Minibinder designs against a CesT family chaperone from Erwiniaceae

The target is a CesT family type III secretion system chaperone from Erwiniaceae, possibly a single domain of the full protein.

Target sequence: MAASNALKNLLMPLLQAPGEAAPALEDSDSYTLSLSQDLLLELSETPQEFLTVSCLLDIPQERYDEWETLAILLQSNLLGMEHPPIITGLLIEQKKVILWTRQPFVVMDTQSMKVLVERFARQAEHVQAWLLESVETESVEE

The starting design is an 80-residue minibinder: GPPLFPDPEDYDEVLIYEVTSEEEYYKMKEELEKRFGKDDELYKRTIKNIERLMKEKGMKTYFVLIYSKDKDFEILVANN

The predicted pose of the binder on its target:
């Protein structure tokens, strides 16, 4: 029978330190993870049998109003992206960027989950930093 | 780039807290302040992160793992 605990079982080994017991996580469809970063990652089993990792990023009004911002966010979804793809979306009413990725649990183990979460967090940091950069009328030479 | 999950061989000590109530939160906060000092960047980041989670998710069970040595990290996990 497929375990309803797949997410927990992949996550717990990443939280274990030598000589220490791992945290006793409750069974759950989702967990919120904060690593030594100023970002909140949602890890969930949605839909059933799939890991979804997602993150919401605030977008300053000035950045939101520039057409270049929307174009660059769209370009991040081009076919050349690394597998598994990290998808960039825009929540218009909330003025937030959402990043998300999804993989079936059947192709994952703890190591591949670690690699995916770390890559996801780095991408989220890069997008956040870019969103927060001052909007300037910069030279077209760039 | 640098890993976000600690390499166990880089650390001397792991501090583990399970926080299930406001009382336990303030107890942990007092212990961390005593150990690291009020102005310590790891202390301030940890408190900021857990208070943000508590504000956004309410009082849940939080697991706080702090890896100590030259590379101090914290990992916060909240059940949803």
């Amino acid at each position: 029978m497929a375990a309803s605990n797949a997410l927990k079982n992949l996550l717990m080994p990443l939280l274990q330190a030598p000589g220490e017991a791992a945290p006793a996580l409750e069974d759950s469809d989702s967990y919120t993870l904060s690593l030594s970063q100023d970002l909140l990652l949602e890890l969930s089993e949605t839909p059933q049998e799939f890991l979804t990792v997602s993150c919401l990023l605030d977008i300053p009004q000035e950045r939101y109003d520039e057409w270049e911002t929307l174009a660059i966010l769209l370009q991040s979804n081009l076919l050349g992206m690394e597998h598994p793809p990290i998808i960039t979306g825009l929540l218009i009413e909330q003025k937030k960027v959402i990043l998300w990725t999804r993989q079936p649990f059947v192709v994952m183990d703890t190591q591949s989950m670690k690699v995916l979460v770390e890559r996801f967090a780095r991408q989220a940091e890069h997008v956040q930093a870019w969103l927060l950069e001052s909007v300037e009328t910069e030279s077209v030479e760039e | 780039g640098p890993p976000l999950f600690p390499d166990p061989e880089d650390y001397d000590e792991v501090l583990i807290y399970e926080v299930t109530s406001e009382e336990e939160y303030y107890k942990m906060k007092e212990e961390l302040e005593k150990r690291f000092g009020k102005d310590d960047e790891l202390y301030k980041r940890t408190i900021k992160n857990i208070e943000r989670l508590m504000k956004e998710k309410g009082m849940k069970t939080y697991f706080v793992l702090i890896y100590s040595k030259d590379k101090d990290f914290e990992i916060l996990v909240a059940n949803n």

The site combines a target strand running from S30 to L35, the loops on either side, and helical surfaces around L14 and E118. The starting binder lays its third strand against the target strand, with its second helix alongside and its N-terminal loop reaching the helices. All structures and effects on binding described here come from computation, and none has been measured. Each design adds mutations to the best so far, the incumbent, and is compared with it.

L4F/Y62Q is a much better predicted binder than the starting design. In the binder's N-terminal loop, L4 lay against target L35, Q37 and E118, while F4 keeps steady contact only with E118. On the second strand, Y62 had no consistent partner, but Q62 hydrogen bonds to the backbone of target A24 and E26 and rests against L25 and E26. An amide suits exposed loop backbone, which could explain the gain, though the two mutations are not tested separately. Both carry forward in the new incumbent.

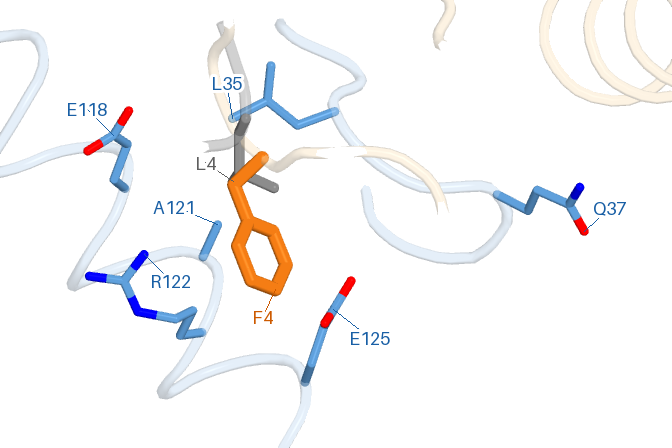
L4F near target L35, Q37, E118 and R122, with the old side chain in gray, the new one in orange and target residues in blue. Only one of the repeated predictions is pictured each time, with dashes for its possible hydrogen bonds; the text counts only contacts that most of the models share.

F5R/N79A is predicted to diminish binding sharply. The binder's F5 lay among target L14, L35, K114, V117 and E118, with a backbone hydrogen bond to K114. R5 gives up these contacts and brings a positive charge near target R122. At the binder's C-terminal end, A79 keeps target Y31 but loses L25. Putting a charge in a largely hydrophobic patch is the likelier cause, although N79A may contribute.

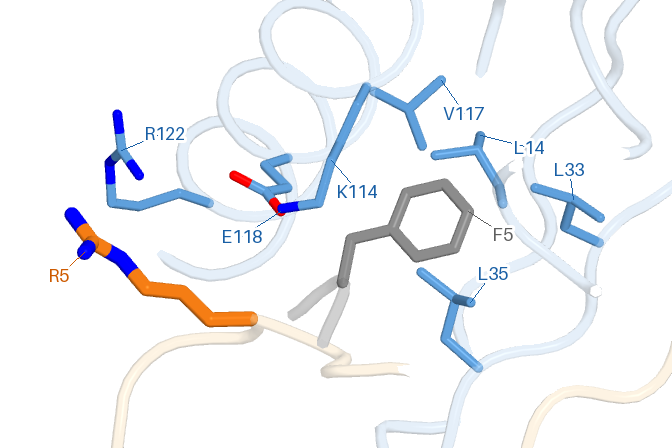
F5R with target L14, L35, K114, V117, E118 and R122.

Predicted affinity is also far lower for F4W/F5L. W4 contacts target E118 just as F4 did, whereas L5 holds none of the contacts of F5. Leucine may be too small to cover the patch, or the bulky neighboring tryptophan may displace it.

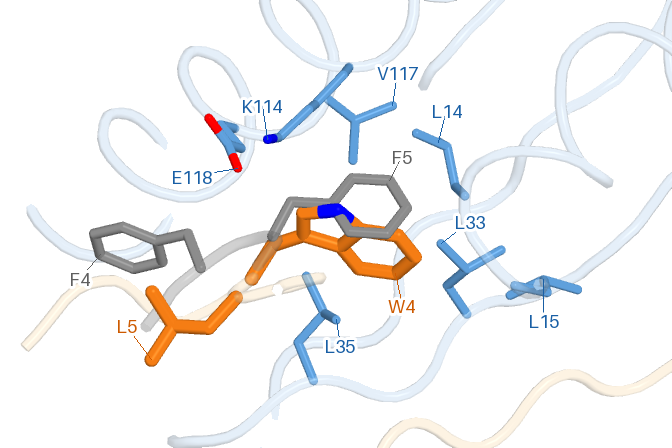
F4W/F5L with target L14, L35, K114, V117 and E118.

P8V/L53N brings a large predicted loss. The binder's P8 skimmed the target between P13 and P18, and V8 only grazes P18. On the second helix, N53 keeps the contact L53 had with target T32 and adds a hydrogen bond to S34. Meanwhile, binder F5 loses target L35 and binder Y11 loses target L15. The hydrogen bond may be poor compensation for a less rigid loop or lost hydrophobic surface.

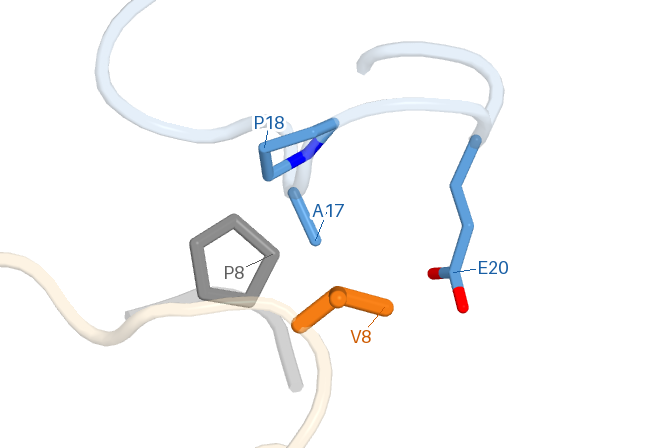
P8V near target A17, P18 and E20, with the old binder laid onto the new pose.

R52W/A78L is a much poorer predicted binder. R52, on the second helix, lay against target D38 and L40, and W52 retains only L40. L78, on the third strand, preserves the backbone pairing with target T32 and adds side-chain contact there. Removing a positive charge beside an aspartate may be costly, as may crowding the paired strands, but this design cannot distinguish them.

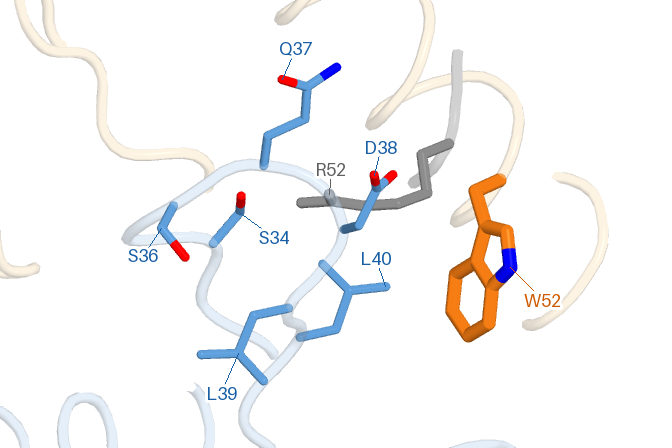
R52W with target S36, Q37, D38 and L40.

With P6E/R45E, predicted affinity is lower. Loop residue P6 only brushed target K114, and helix residue R45 lay against target Q37. Neither glutamate finds a steady partner. The pose shifts, giving binder R52 a salt bridge to target D38 but separating binder F5 from target L35 and binder Y11 from target L15 and A17. Extra negative charge may be unwelcome near this acidic site, and losing proline may loosen the loop.

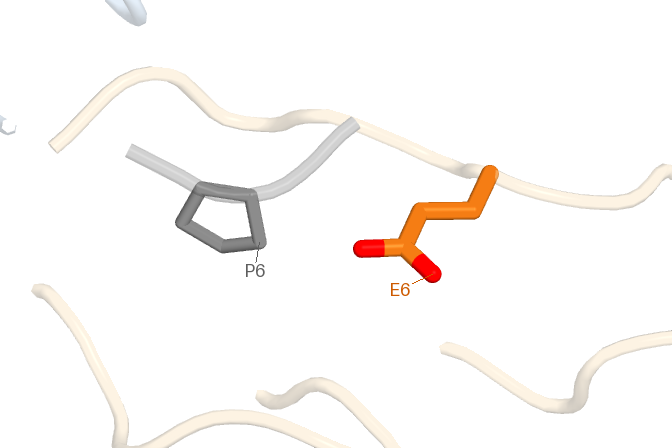
P6E, with the old binder laid onto the new pose and no target residue close enough to draw.

I66V is predicted to diminish binding. Both side chains reach target L15 from the binder's second strand, and binder I16 gains contact with target P23. No contact is lost, so the explanation is uncertain, but valine, one carbon smaller, may fit against L15 less snugly.

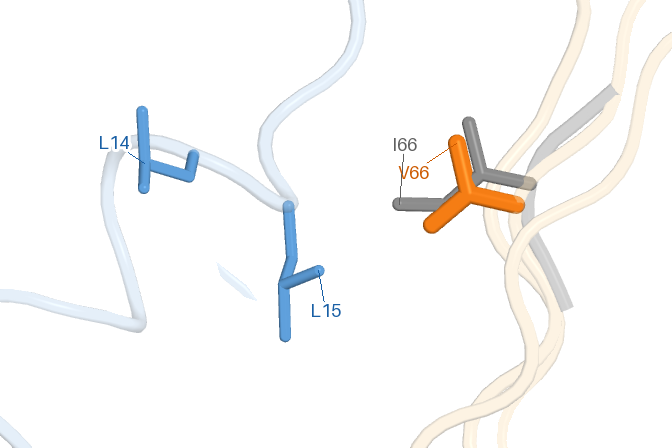
I66V with target L14 and L15.

K57V also gives a predicted loss. On the second helix, K57 made only glancing contact with target T32, and V57 does the same with L40. Binder R52 gains a salt bridge to target D38, but binder F5 loses target L35 and E118. The cost may be indirect, perhaps because valine is less comfortable than lysine in a helix.

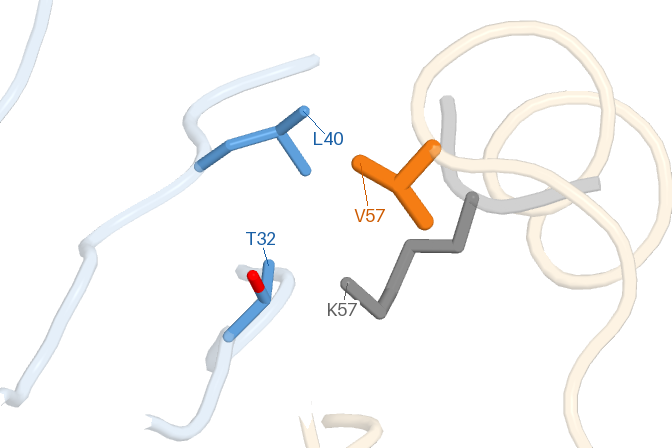
K57V with target T32 and L40.

Predicted affinity falls steeply with V14L. This first-strand binder residue touches target P23 before and after, and binder F4 gains contact with target L35. The contacts do not explain the result, though valine is generally better suited to a strand.

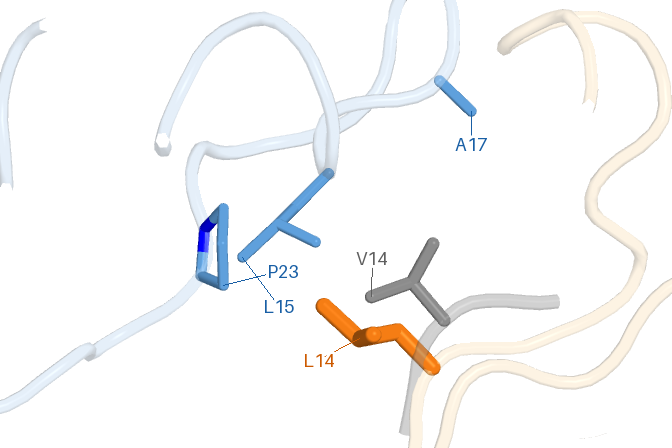
V14L with target L15, A17 and P23.

L76T is a far poorer predicted binder. The backbone of this third-strand residue still pairs with target S34, but the side-chain contact with S34 disappears. Binder V14 and V64 also lose target P23 and L25, respectively. A small polar side chain apparently cannot replace the leucine's packing, even with the pairing intact.

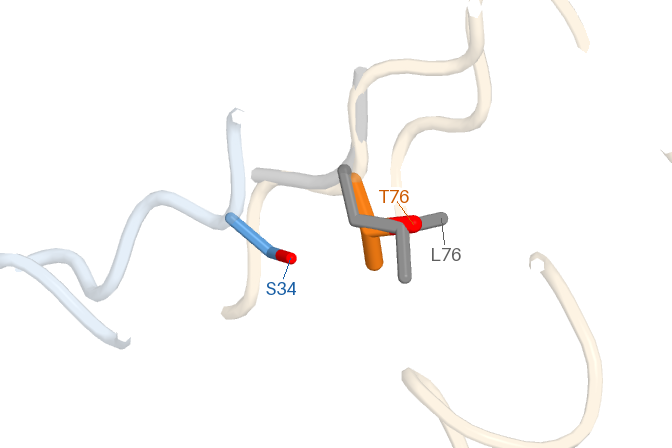
L76T with target S34.

V64P produces a large predicted loss. V64 lay against target P23 and L25 from the second strand, and with proline there the complex can no longer be modelled with confidence. Proline lacks a backbone NH and fits poorly within a sheet, so it probably disrupts the binder's own structure.

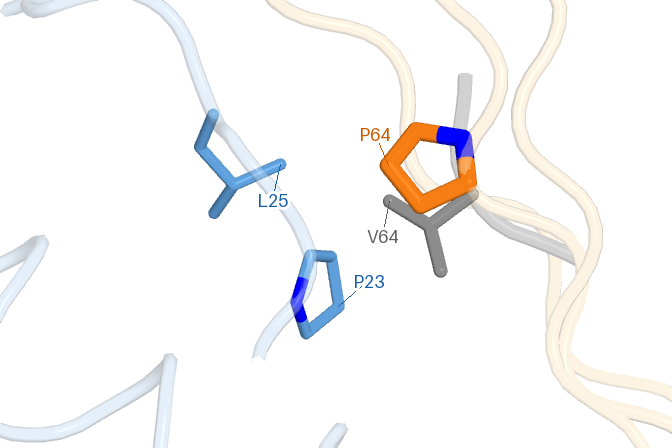
V64P with target P23 and L25.

For P8W/L53F, predicted affinity is much lower. Both new side chains touch more of the target: W8 lies along L15 through P18, which proline at most skimmed, and F53 adds S34 and L40 to T32. However, binder Y11 loses its hydrogen bond to the backbone of target L14 and its contact with L15, and binder V64 loses target P23. The larger rings may be displacing better-fitting neighbors.

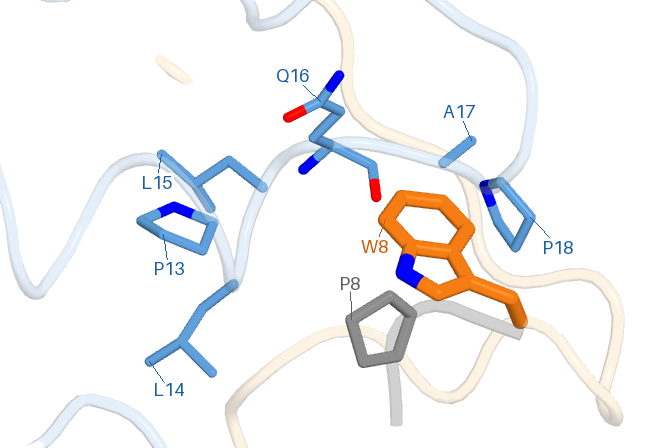
P8W with target P13 through P18.

F4Y/R52K leaves predicted binding essentially unchanged, and the incumbent stays. Y4 only brushes target L35 and E118, where F4 rested on E118, and K52 keeps target L40 but loses D38. These conservative changes preserve an aromatic ring and a positive charge, which may matter more than the exact contacts.

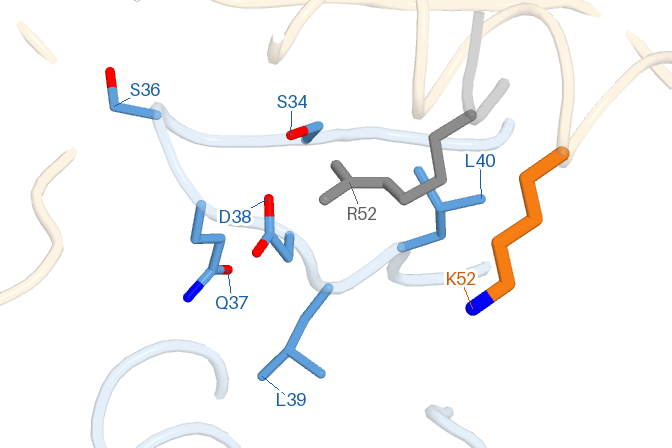
R52K with target S36, Q37, D38 and L40.

E74F is predicted to boost binding. On the third strand, E74 hardly reached target S34 and L35, whereas F74 packs against L33. Binder F4 gains target L35 and Q37, and binder I16 gains target P23, while binder F5 loses L35 and binder V14 and V64 lose P23. Replacing a carboxylate with a hydrophobic ring beside a leucine is a plausible source of the gain. The strand pairing also sits one residue along in this model, with binder V77 instead of A78 opposite target T32. L4F/Y62Q/E74F becomes the incumbent.

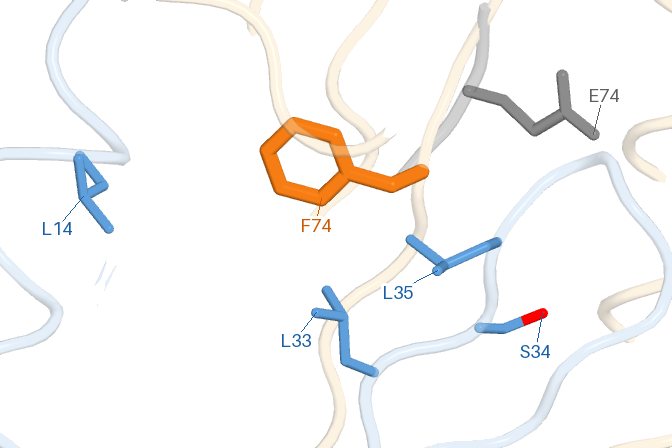
E74F with target L14, L33, S34 and L35, with the old binder laid onto the new pose.

F5L/V77F is a poorer predicted binder than this incumbent. L5 keeps target K114 and V117 but no longer packs against L14 or E118, and its backbone hydrogen bond moves from K114 to E118. F77 retains the valine's backbone pairing and side-chain contact with target T32. Leucine again covers less than phenylalanine at position 5, but either mutation could be responsible.

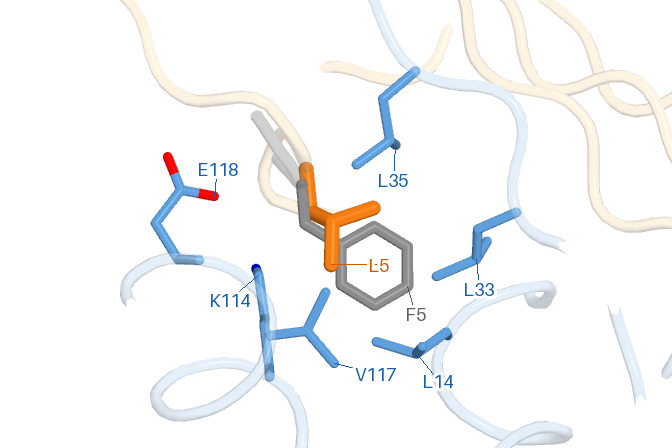
F5L with target L14, K114, V117 and E118.

V77F alone gives a large predicted loss. Here F77 leaves target T32, giving up the backbone pairing, and lies against L11 and L15 instead. Binder N49 loses its hydrogen bond to the backbone of target L35, and binder L53 loses target S34. The ring appears hard to accommodate in the paired strand. Since the double mutant keeps that pairing and fares less badly, the effects do not simply add, and its loss cannot be pinned on F5L.

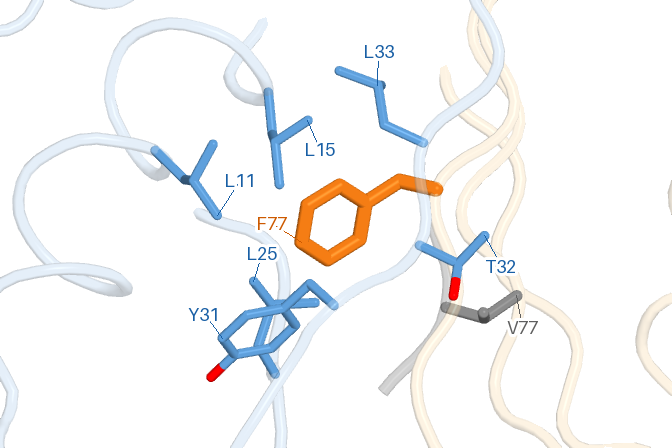
V77F with target L11, L15, Y31, T32 and L33, with the old binder laid onto the new pose.

P2K/K48R is predicted to diminish binding. Neither proline nor lysine at binder position 2 has a steady target partner. On the second helix, R48 forms a salt bridge with target D38 that K48 lacked in the incumbent. That looks favorable, so the contacts leave the loss unexplained.

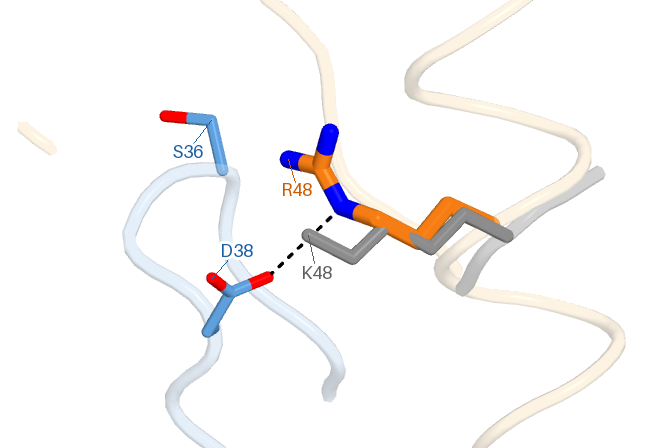
K48R with target S36 and D38.

P2K by itself makes no appreciable difference to predicted affinity and is not kept. K2 just grazes target R122, and binder R45 loses its hydrogen bond to target S36. This points to K48R, alone or in combination, as the source of the preceding loss, despite its salt bridge.

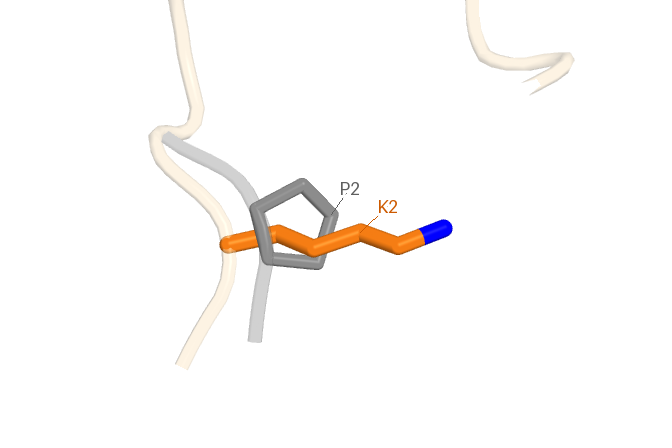
P2K, with no target residue close enough to draw.

E18Q is a much poorer predicted binder. The binder's first-strand E18 had no steady target contact, while Q18 hydrogen bonds to target E26. Binder F5 gains target L33 and binder P8 loses target L14. These small changes do not account for so large a loss, and the glutamate may have a role within the binder itself.

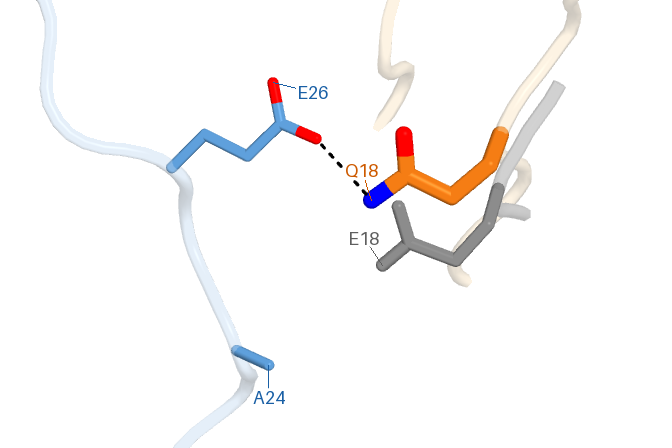
E18Q with target A24 and E26.

The best design overall is L4F/Y62Q/E74F, with a confidently modelled interface and much higher predicted affinity than the start.

Final sequence: GPPFFPDPEDYDEVLIYEVTSEEEYYKMKEELEKRFGKDDELYKRTIKNIERLMKEKGMKTQFVLIYSKDKDFFILVANN

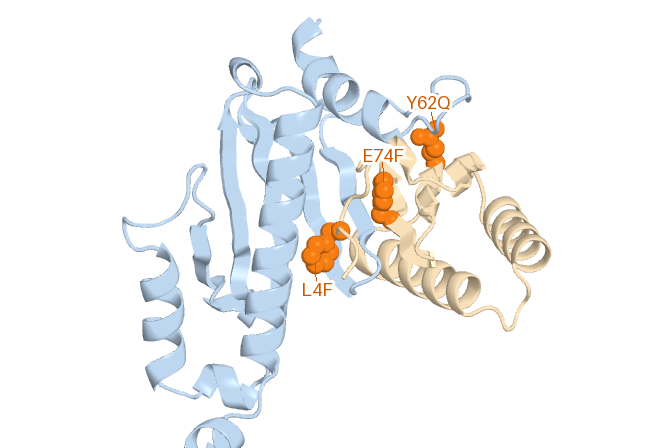
The final complex, with the target in pale blue, the binder in pale orange and side chains that differ from the start as orange spheres.

For this target, the predictions favor an intact strand pairing with hydrophobic side chains beside it. In the final model, binder I75, V77 and N79 pair with target S34, T32 and S30. Position 74 favors phenylalanine over glutamate next to target L33, while position 77 favors valine over phenylalanine. Binder L76 lies against target L15, L25, Y31 and L33, and binder V64 and I66 also cover L15. Keeping those three, along with binder V14, is favored over the substitutions tried.

At the target helices, the predictions favor an aromatic residue at binder position 4 and phenylalanine at position 5, against target L14, K114, V117 and E118. Binder Y11 and Q62 supply hydrogen bonds to target backbone at L14 and at A24 and E26. Along the second helix, the favored designs have L53 against target T32, S34 and L40, and a positive residue at 52 near target D38. Apart from Y11, which is never varied, these preferences rest on paired mutations and are less certain.

The predictions argue against proline at binder position 64, charge at position 5, replacing the loop prolines at 6 and 8 in the combinations tried, and changing binder E18 or K57 merely because they make little contact. They also give no reason to trust an added contact on its own, since several designs gain a hydrogen bond, a salt bridge or extra packing and still have lower predicted affinity.